The target was a VRR-NUC domain-containing protein.

Target sequence: MERERDIEKYLKAQVEEMGGLFMKFVSPGNDGVPDRIAIMPGGHVWFVELKTSKGRTTAIQEWQIEQLKKRDVPAIVVKGMIGARVFIETLRDEQDGLL

Starting nanobody (VHH), numbered sequentially along the chain: AVQLQASGGGFVQPGGSLRLSCAASGFTFEDYAMGWFRQAPGKEREFVSWIESYFGSTYYEDSVKGRFTISRDNSKNTVYLQMNSLRAEDTATYYCAANFPGGSWYREDRYKYWGQGTQVTVSS

Structure prediction before any mutation:
Amino acid sequence: MERERDIEKYLKAQVEEMGGLFMKFVSPGNDGVPDRIAIMPGGHVWFVELKTSKGRTTAIQEWQIEQLKKRDVPAIVVKGMIGARVFIETLRDEQDGLL
Amino acid sequence: AVQLQASGGGFVQPGGSLRLSCAASGFTFEDYAMGWFRQAPGKEREFVSWIESYFGSTYYEDSVKGRFTISRDNSKNTVYLQMNSLRAEDTATYYCAANFPGGSWYREDRYKYWGQGTQVTVSS
Repeated sequence: MERERDIEKYLKAQVEEMGGLFMKFVSPGNDGVPDRIAIMPGGHVWFVELKTSKGRTTAIQEWQIEQLKKRDVPAIVVKGMIGARVFIETLRDEQDGLL
Repeated sequence: AVQLQASGGGFVQPGGSLRLSCAASGFTFEDYAMGWFRQAPGKEREFVSWIESYFGSTYYEDSVKGRFTISRDNSKNTVYLQMNSLRAEDTATYYCAANFPGGSWYREDRYKYWGQGTQVTVSS
């Protein structure tokens, strides 16, 4: 059974291996903000909404992500382990200067 | 190997319509937002439209808003651009591209994979 905790553990390990920090994010009073932050070497910050493969975002979560991206702040929904692997690949592309 | 194959371009009179298709392979299509860009001869490539991977949210450059409609079919790994009320200034090579997960839709440098383009020519 795919669990959010297992996906989070994978992400944290991979981000830390790359020299980053993977933390929970909370903004009291601001519903729907992404619940994780990845902070990468070079000052690159990514907001992450973590879901299992069957998880769904709410309208307010979608709005929060859109607001971040509108301001050129990376924000992503990571859905399942496949989504997690894609996200890690994207972080590696950033470190390699392909972003 | 990653491939984005754009098709559906052609010659059309002003006021006409075309539907572009972009078939994707070699990556997890449903995890990527998709965009269309265009480049007219002698001009820089410009943003046209974008569709989110997860929510289905869309964005349009102001000059095409109301005339162009972007859509996607994840079961066919394909993104579409329905272009109505075409004008001479829409003449360009149209490129589909896969937006880095989490990247801003309007920035060309936030797109990882690019198609080779399809020509749209609007002329009387």

All structures and binding outcomes described here were computed by a model, not measured.

## Variant 1: R110Y

In the starting design, R110 in the binder's CDR3 formed a salt bridge with target D72. With tyrosine in its place, the nanobody was predicted to bind worse, and the starting design remained the current lead. The model could not place the variant reliably, suggesting that this design depended on the charge pair to hold its orientation.

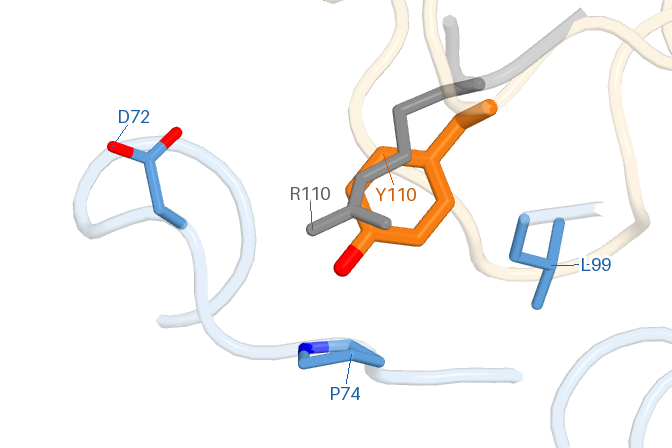
R110Y near target D72, P74 and L99, with the old side chain in gray, the new one in orange and target residues in blue. In every panel, a dashed line is a polar contact in that particular model; the text counts only contacts that most of the models share.

## Variant 2: P101L

P101 in CDR3, which rested against target I76, became leucine. Computed binding went down, and the mutation was dropped. No dependable binding mode emerged. Leucine is also nonpolar, but it is longer and lacks the ring that restrains the backbone, so it may have disturbed the loop's fit.

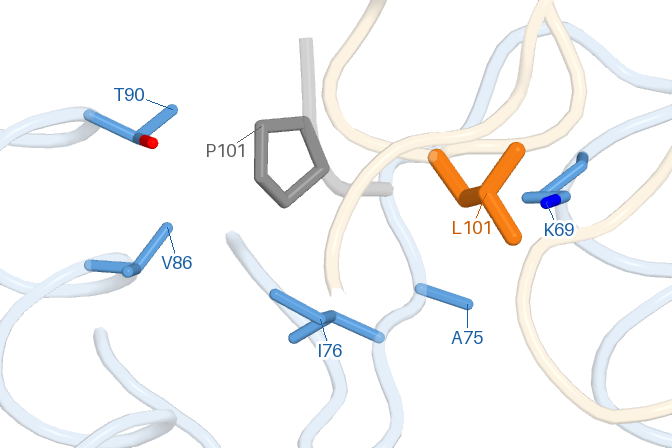
P101L laid onto the earlier design's pose, with target K69, A75, I76, V86 and T90.

## Variant 3: G102M

Methionine replaced G102, a CDR3 residue whose backbone hydrogen-bonded to that of target A75. Predicted affinity decreased, so glycine stayed. The bound position was uncertain, but such a close approach to a target strand probably left little room for a side chain.

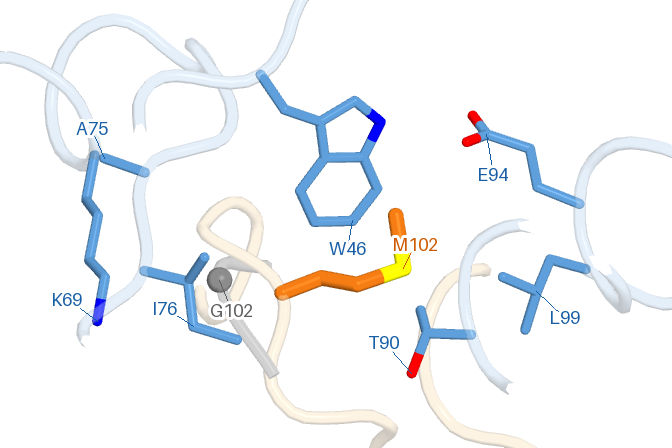
G102M with target W46, K69, A75, I76, T90, E94 and L99.

## Variant 4: F55I+P101V

This variant changed F55 in CDR2, which lay against target T57, E62, I65 and V77, together with P101, which contacted target I76. It was less likely to bind, by the model, and neither mutation was kept. The complex was too uncertain to interpret. Losing proline may again have mattered, but its effect could not be separated from that of F55I.

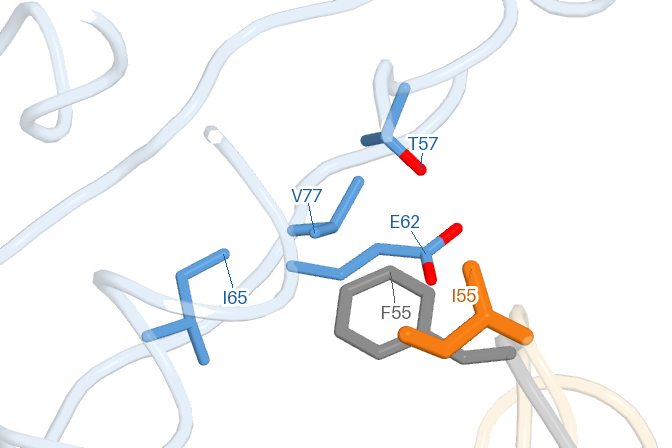
F55I laid onto the earlier design's pose, with target T57, E62, I65 and V77.

## Variant 5: G103L

G103 in CDR3, which only grazed target K69, became leucine. The variant was predicted to bind far better and became the current lead. L103 packed against target W46 and P74, while binder S104 lost its hydrogen bond to the target K69 backbone and binder R107 stopped packing against target D72. Covering the nonpolar tryptophan and proline rings, which glycine had no side chain to reach, probably outweighed those losses.

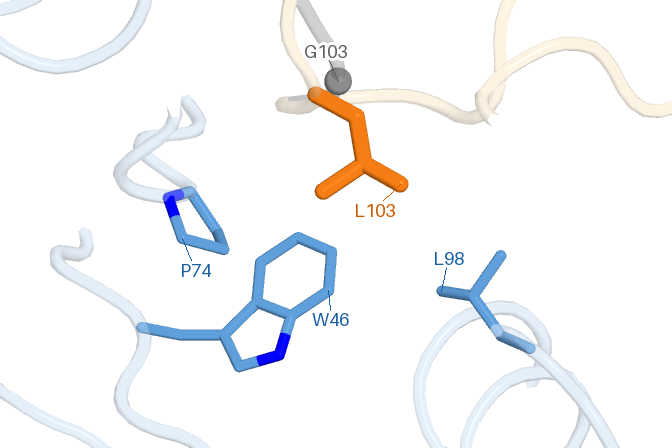
G103L with target W46, P74 and L98.

## Variant 6: Y54F+S104H

Two binder residues changed: Y54 in CDR2, which contacted target T57, V77 and K79, and S104 in CDR3, which packed against and hydrogen-bonded to target D72. Computed binding fell sharply, and both mutations were discarded. The model found no convincing arrangement. Histidine may have been too bulky for the serine's place, although removal of the tyrosine hydroxyl could also have contributed.

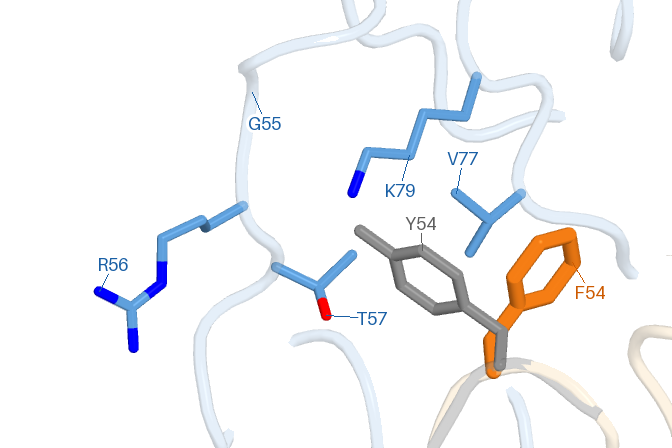
Y54F laid onto the earlier design's pose, with target G55, R56, T57, V77 and K79.

## Variant 7: L103F

Phenylalanine replaced L103, the CDR3 residue covering target W46 and P74. The mutation was expected to reduce affinity, so leucine was retained. F103 kept both contacts and added target L99. Elsewhere, binder S57 lost a hydrogen bond to target E66, binder Y106 lost one to the target K70 backbone, and binder W105 no longer packed against target K69. The larger, rigid ring may have shifted the surrounding loops.

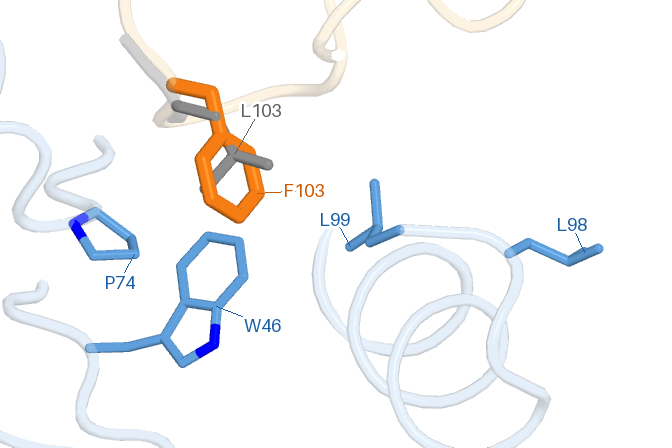
L103F with target W46, P74, L98 and L99.

## Variant 8: Y59G

Y59 in CDR2, hydrogen-bonded to target E66, was reduced to glycine. Predicted affinity decreased greatly, and the current lead stood. No reliable complex was obtained. Removing the side chain eliminated the hydrogen-bonding group and may also have loosened CDR2, since glycine allows much more backbone motion.

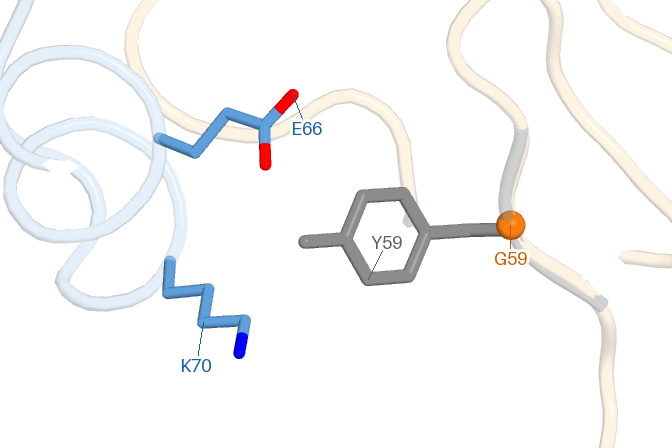
Y59G laid onto the earlier design's pose, with target E66 and K70.

## Variant 9: Y54V

Valine replaced Y54, the CDR2 residue lying against target T57, V77 and K79. Computed binding was essentially unchanged, and the current lead kept its tyrosine. V54 made no persistent contact with the target, which suggested that the ring's packing had contributed little.

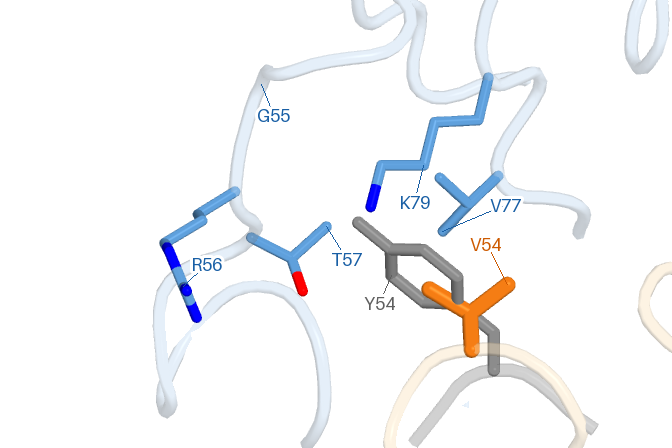
Y54V with target G55, R56, T57, V77 and K79.

## Variant 10: P101Q

In the current lead, P101 in CDR3 only brushed target W46, I76, V86 and T90. With glutamine there, the nanobody was predicted to bind far worse, so proline stayed. The variant's placement was unresolved. Given how light the original contacts were, proline probably mattered for loop shape, and a polar amide may also have suited this largely nonpolar patch poorly.

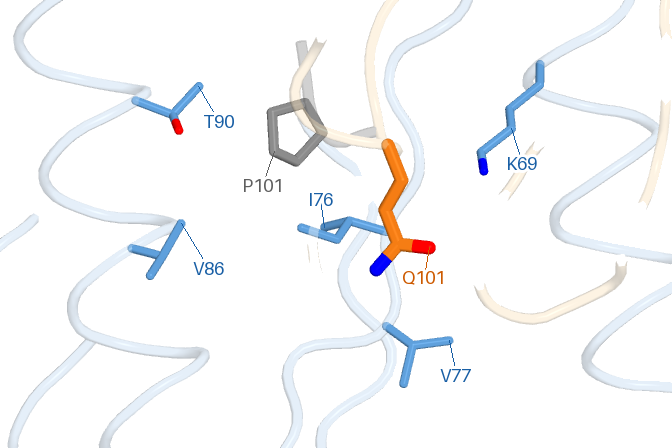
P101Q with target K69, I76, V77, V86 and T90.

## Variant 11: R107Y+K112Y

Tyrosines replaced CDR3 residues R107 and K112, which formed salt bridges with target D72 and D93, respectively. By the model, this variant was much less likely to bind, and it was set aside. It had no well-defined binding mode. Removing positive charges facing acidic residues was a plausible cause, although neither mutation was tested alone.

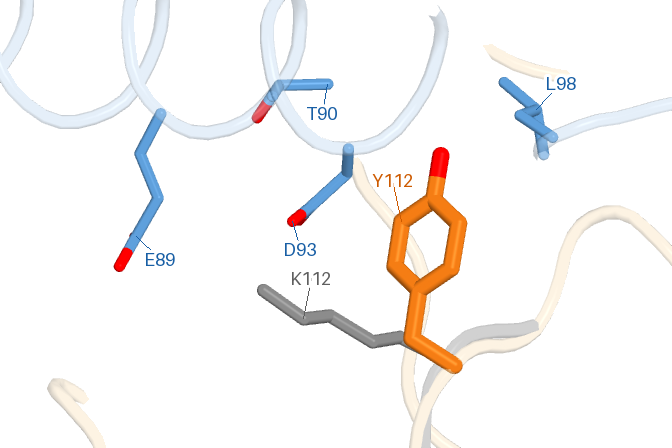
K112Y laid onto the earlier design's pose, with target E89, T90, D93 and L98.

## Variant 12: Y54R

Y54 in CDR2, in contact with target T57, V77 and K79, became arginine. Computed binding dropped steeply, and the mutation was not kept. The model did not settle on a complex. Because valine had been tolerated, the likely problem was the long, positive side chain introduced near target K79 rather than loss of the ring.

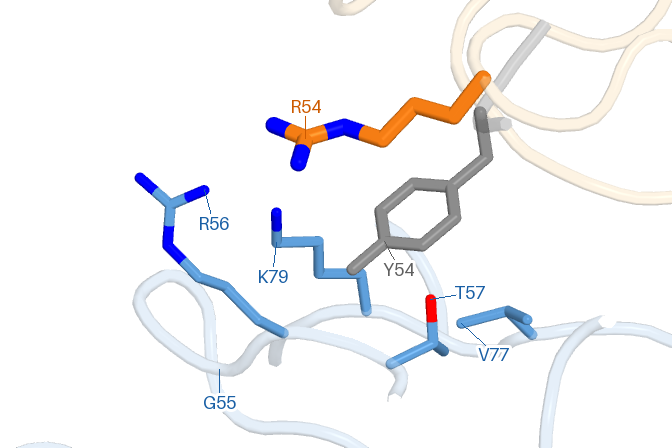
Y54R with target G55, R56, T57, V77 and K79.

## Variant 13: F55R

Arginine replaced F55, the CDR2 residue spanning target T57, E62, I65 and V77. Predicted affinity decreased, leaving the current lead in place. R55 packed against target E62 and formed a salt bridge with it, but gave up the other contacts. Binder W105 and R107 gained packing against target E66 and D72, respectively, while binder S57 lost its hydrogen bond to E66. The new charge pair may not have repaid the cost of fitting a long, charged group beside nonpolar residues.

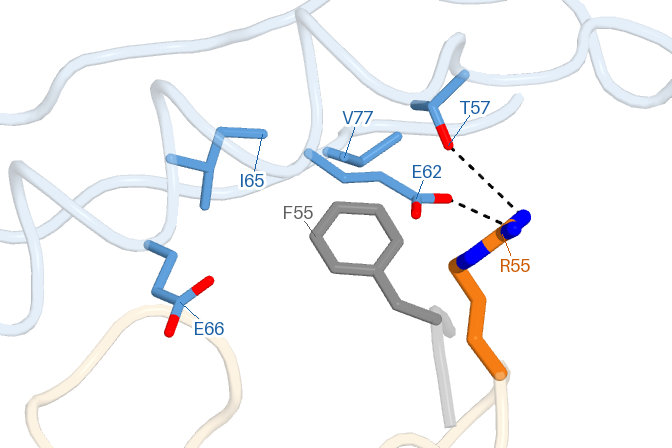
F55R with target T57, E62, I65, E66 and V77.

## Variant 14: Y32W+E52R

This variant altered Y32 in CDR1 and E52 in CDR2, which made only glancing contact with target E89 and K69, respectively. The pair was expected to reduce affinity severely and was discarded. No trustworthy structure resulted. Reversing the charge near target K69 may have caused repulsion, but a penalty from the larger tryptophan could not be excluded.

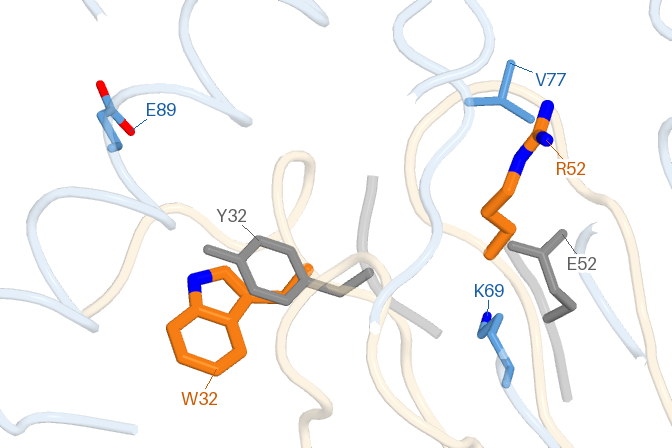
Y32W+E52R with target K69, V77 and E89.

## Variant 15: R110Y

R110 in CDR3, still salt-bridged to target D72, was changed to tyrosine, this time in the design carrying G103L. Computed binding went up substantially, and the variant became the current lead.

Y110 hydrogen-bonded to target D72. Binder Y32 gained packing against target V86, as did binder P101 against target I76 and T90. Meanwhile, binder S104 lost its hydrogen bond to D72, and binder Y106 lost its packing and hydrogen bond with target K70. The same mutation had lowered predicted affinity in the starting design, which differed only at position 103. Anchoring by L103 may have made the salt bridge dispensable and let the binder settle closer to the nonpolar surface.

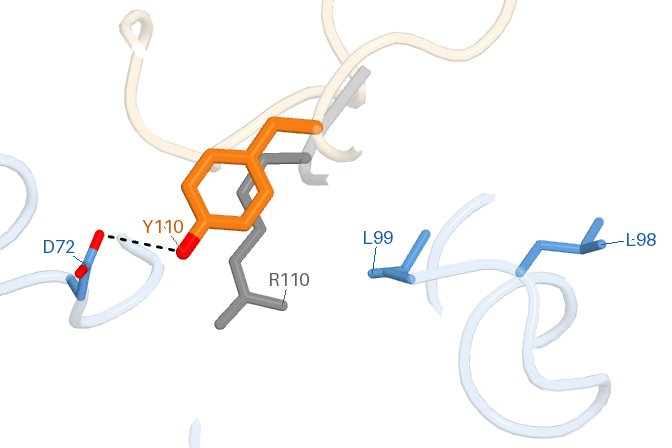
R110Y with target D72, L98 and L99.

## Variant 16: L103F

L103 in CDR3, now touching target W46, P74 and L99, was replaced by phenylalanine in the presence of Y110. The variant was predicted to bind worse, and leucine stayed. F103 reached the same residues, but packing was lost between binder Y59 and target K70 and between binder F100 and target L98. As before, the ring seemed to fit at the expense of contacts elsewhere.

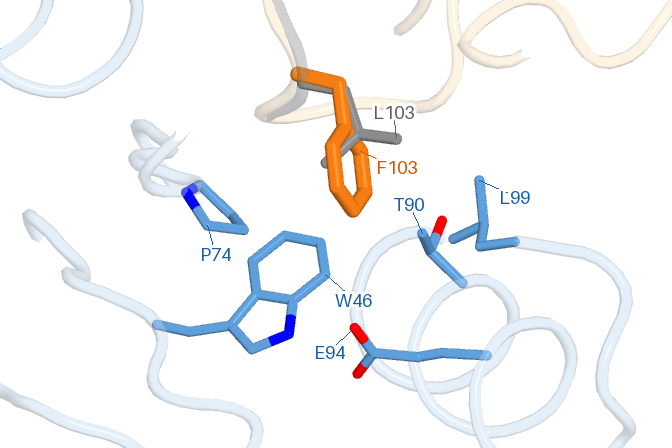
L103F with target W46, P74, T90, E94 and L99.

## Variant 17: T28A+F55S

T28 in CDR1, which lightly touched target I82 and V86, became alanine, and F55 in CDR2, now resting against target T57 and E62, became serine. Predicted affinity increased, and both mutations entered the current lead. A28 remained in marginal contact with the same residues, while S55 packed only against E62. These contacts did not explain the gain, and neither mutation could be credited alone.

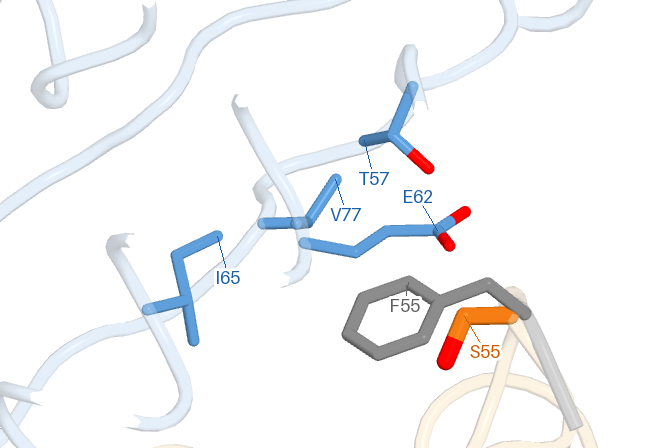
F55S with target T57, E62, I65 and V77.

## Final design and target preferences

The best design overall carried T28A+F55S+G103L+R110Y. It was predicted to bind far better than the starting nanobody, and its interface was modelled with confidence.

Final sequence: AVQLQASGGGFVQPGGSLRLSCAASGFAFEDYAMGWFRQAPGKEREFVSWIESYSGSTYYEDSVKGRFTISRDNSKNTVYLQMNSLRAEDTATYYCAANFPGLSWYREDYYKYWGQGTQVTVSS

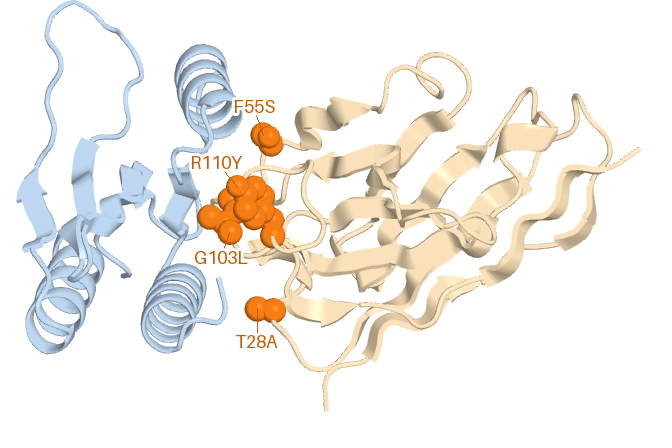
The final complex, with the target in pale blue, the binder in pale orange and side chains that differ from the start as orange spheres.

The predictions favored an interface carried mainly by CDR3, with nonpolar packing around a backbone hydrogen bond. Binder F100 lay against target D93, L98 and L99, binder P101 against target I76, V86 and T90, and binder G102 paired with the target A75 backbone. Position 103, facing target W46 and P74, did better with leucine than with glycine or phenylalanine.

Around this core, the predictions favored polar or oppositely charged partners for the target's charges. Target D72 hydrogen-bonded to binder Y106 and Y110, although tyrosine at 110 was preferred only with L103 present. Binder K112 formed salt bridges with target E89 and D93, and binder E52 with target K69, where binder S104 and W105 also packed. In CDR2, position 54 tolerated valine, and position 55 accepted serine alongside T28A. Tyrosine was strongly preferred to glycine at 59, though it was not among the final contacts.

The predictions argued against replacing binder P101 or G102, enlarging L103 to phenylalanine, or placing arginine at 54 or 55. They also disfavored Y54F+S104H, R107Y+K112Y and Y32W+E52R, each tested only as a pair.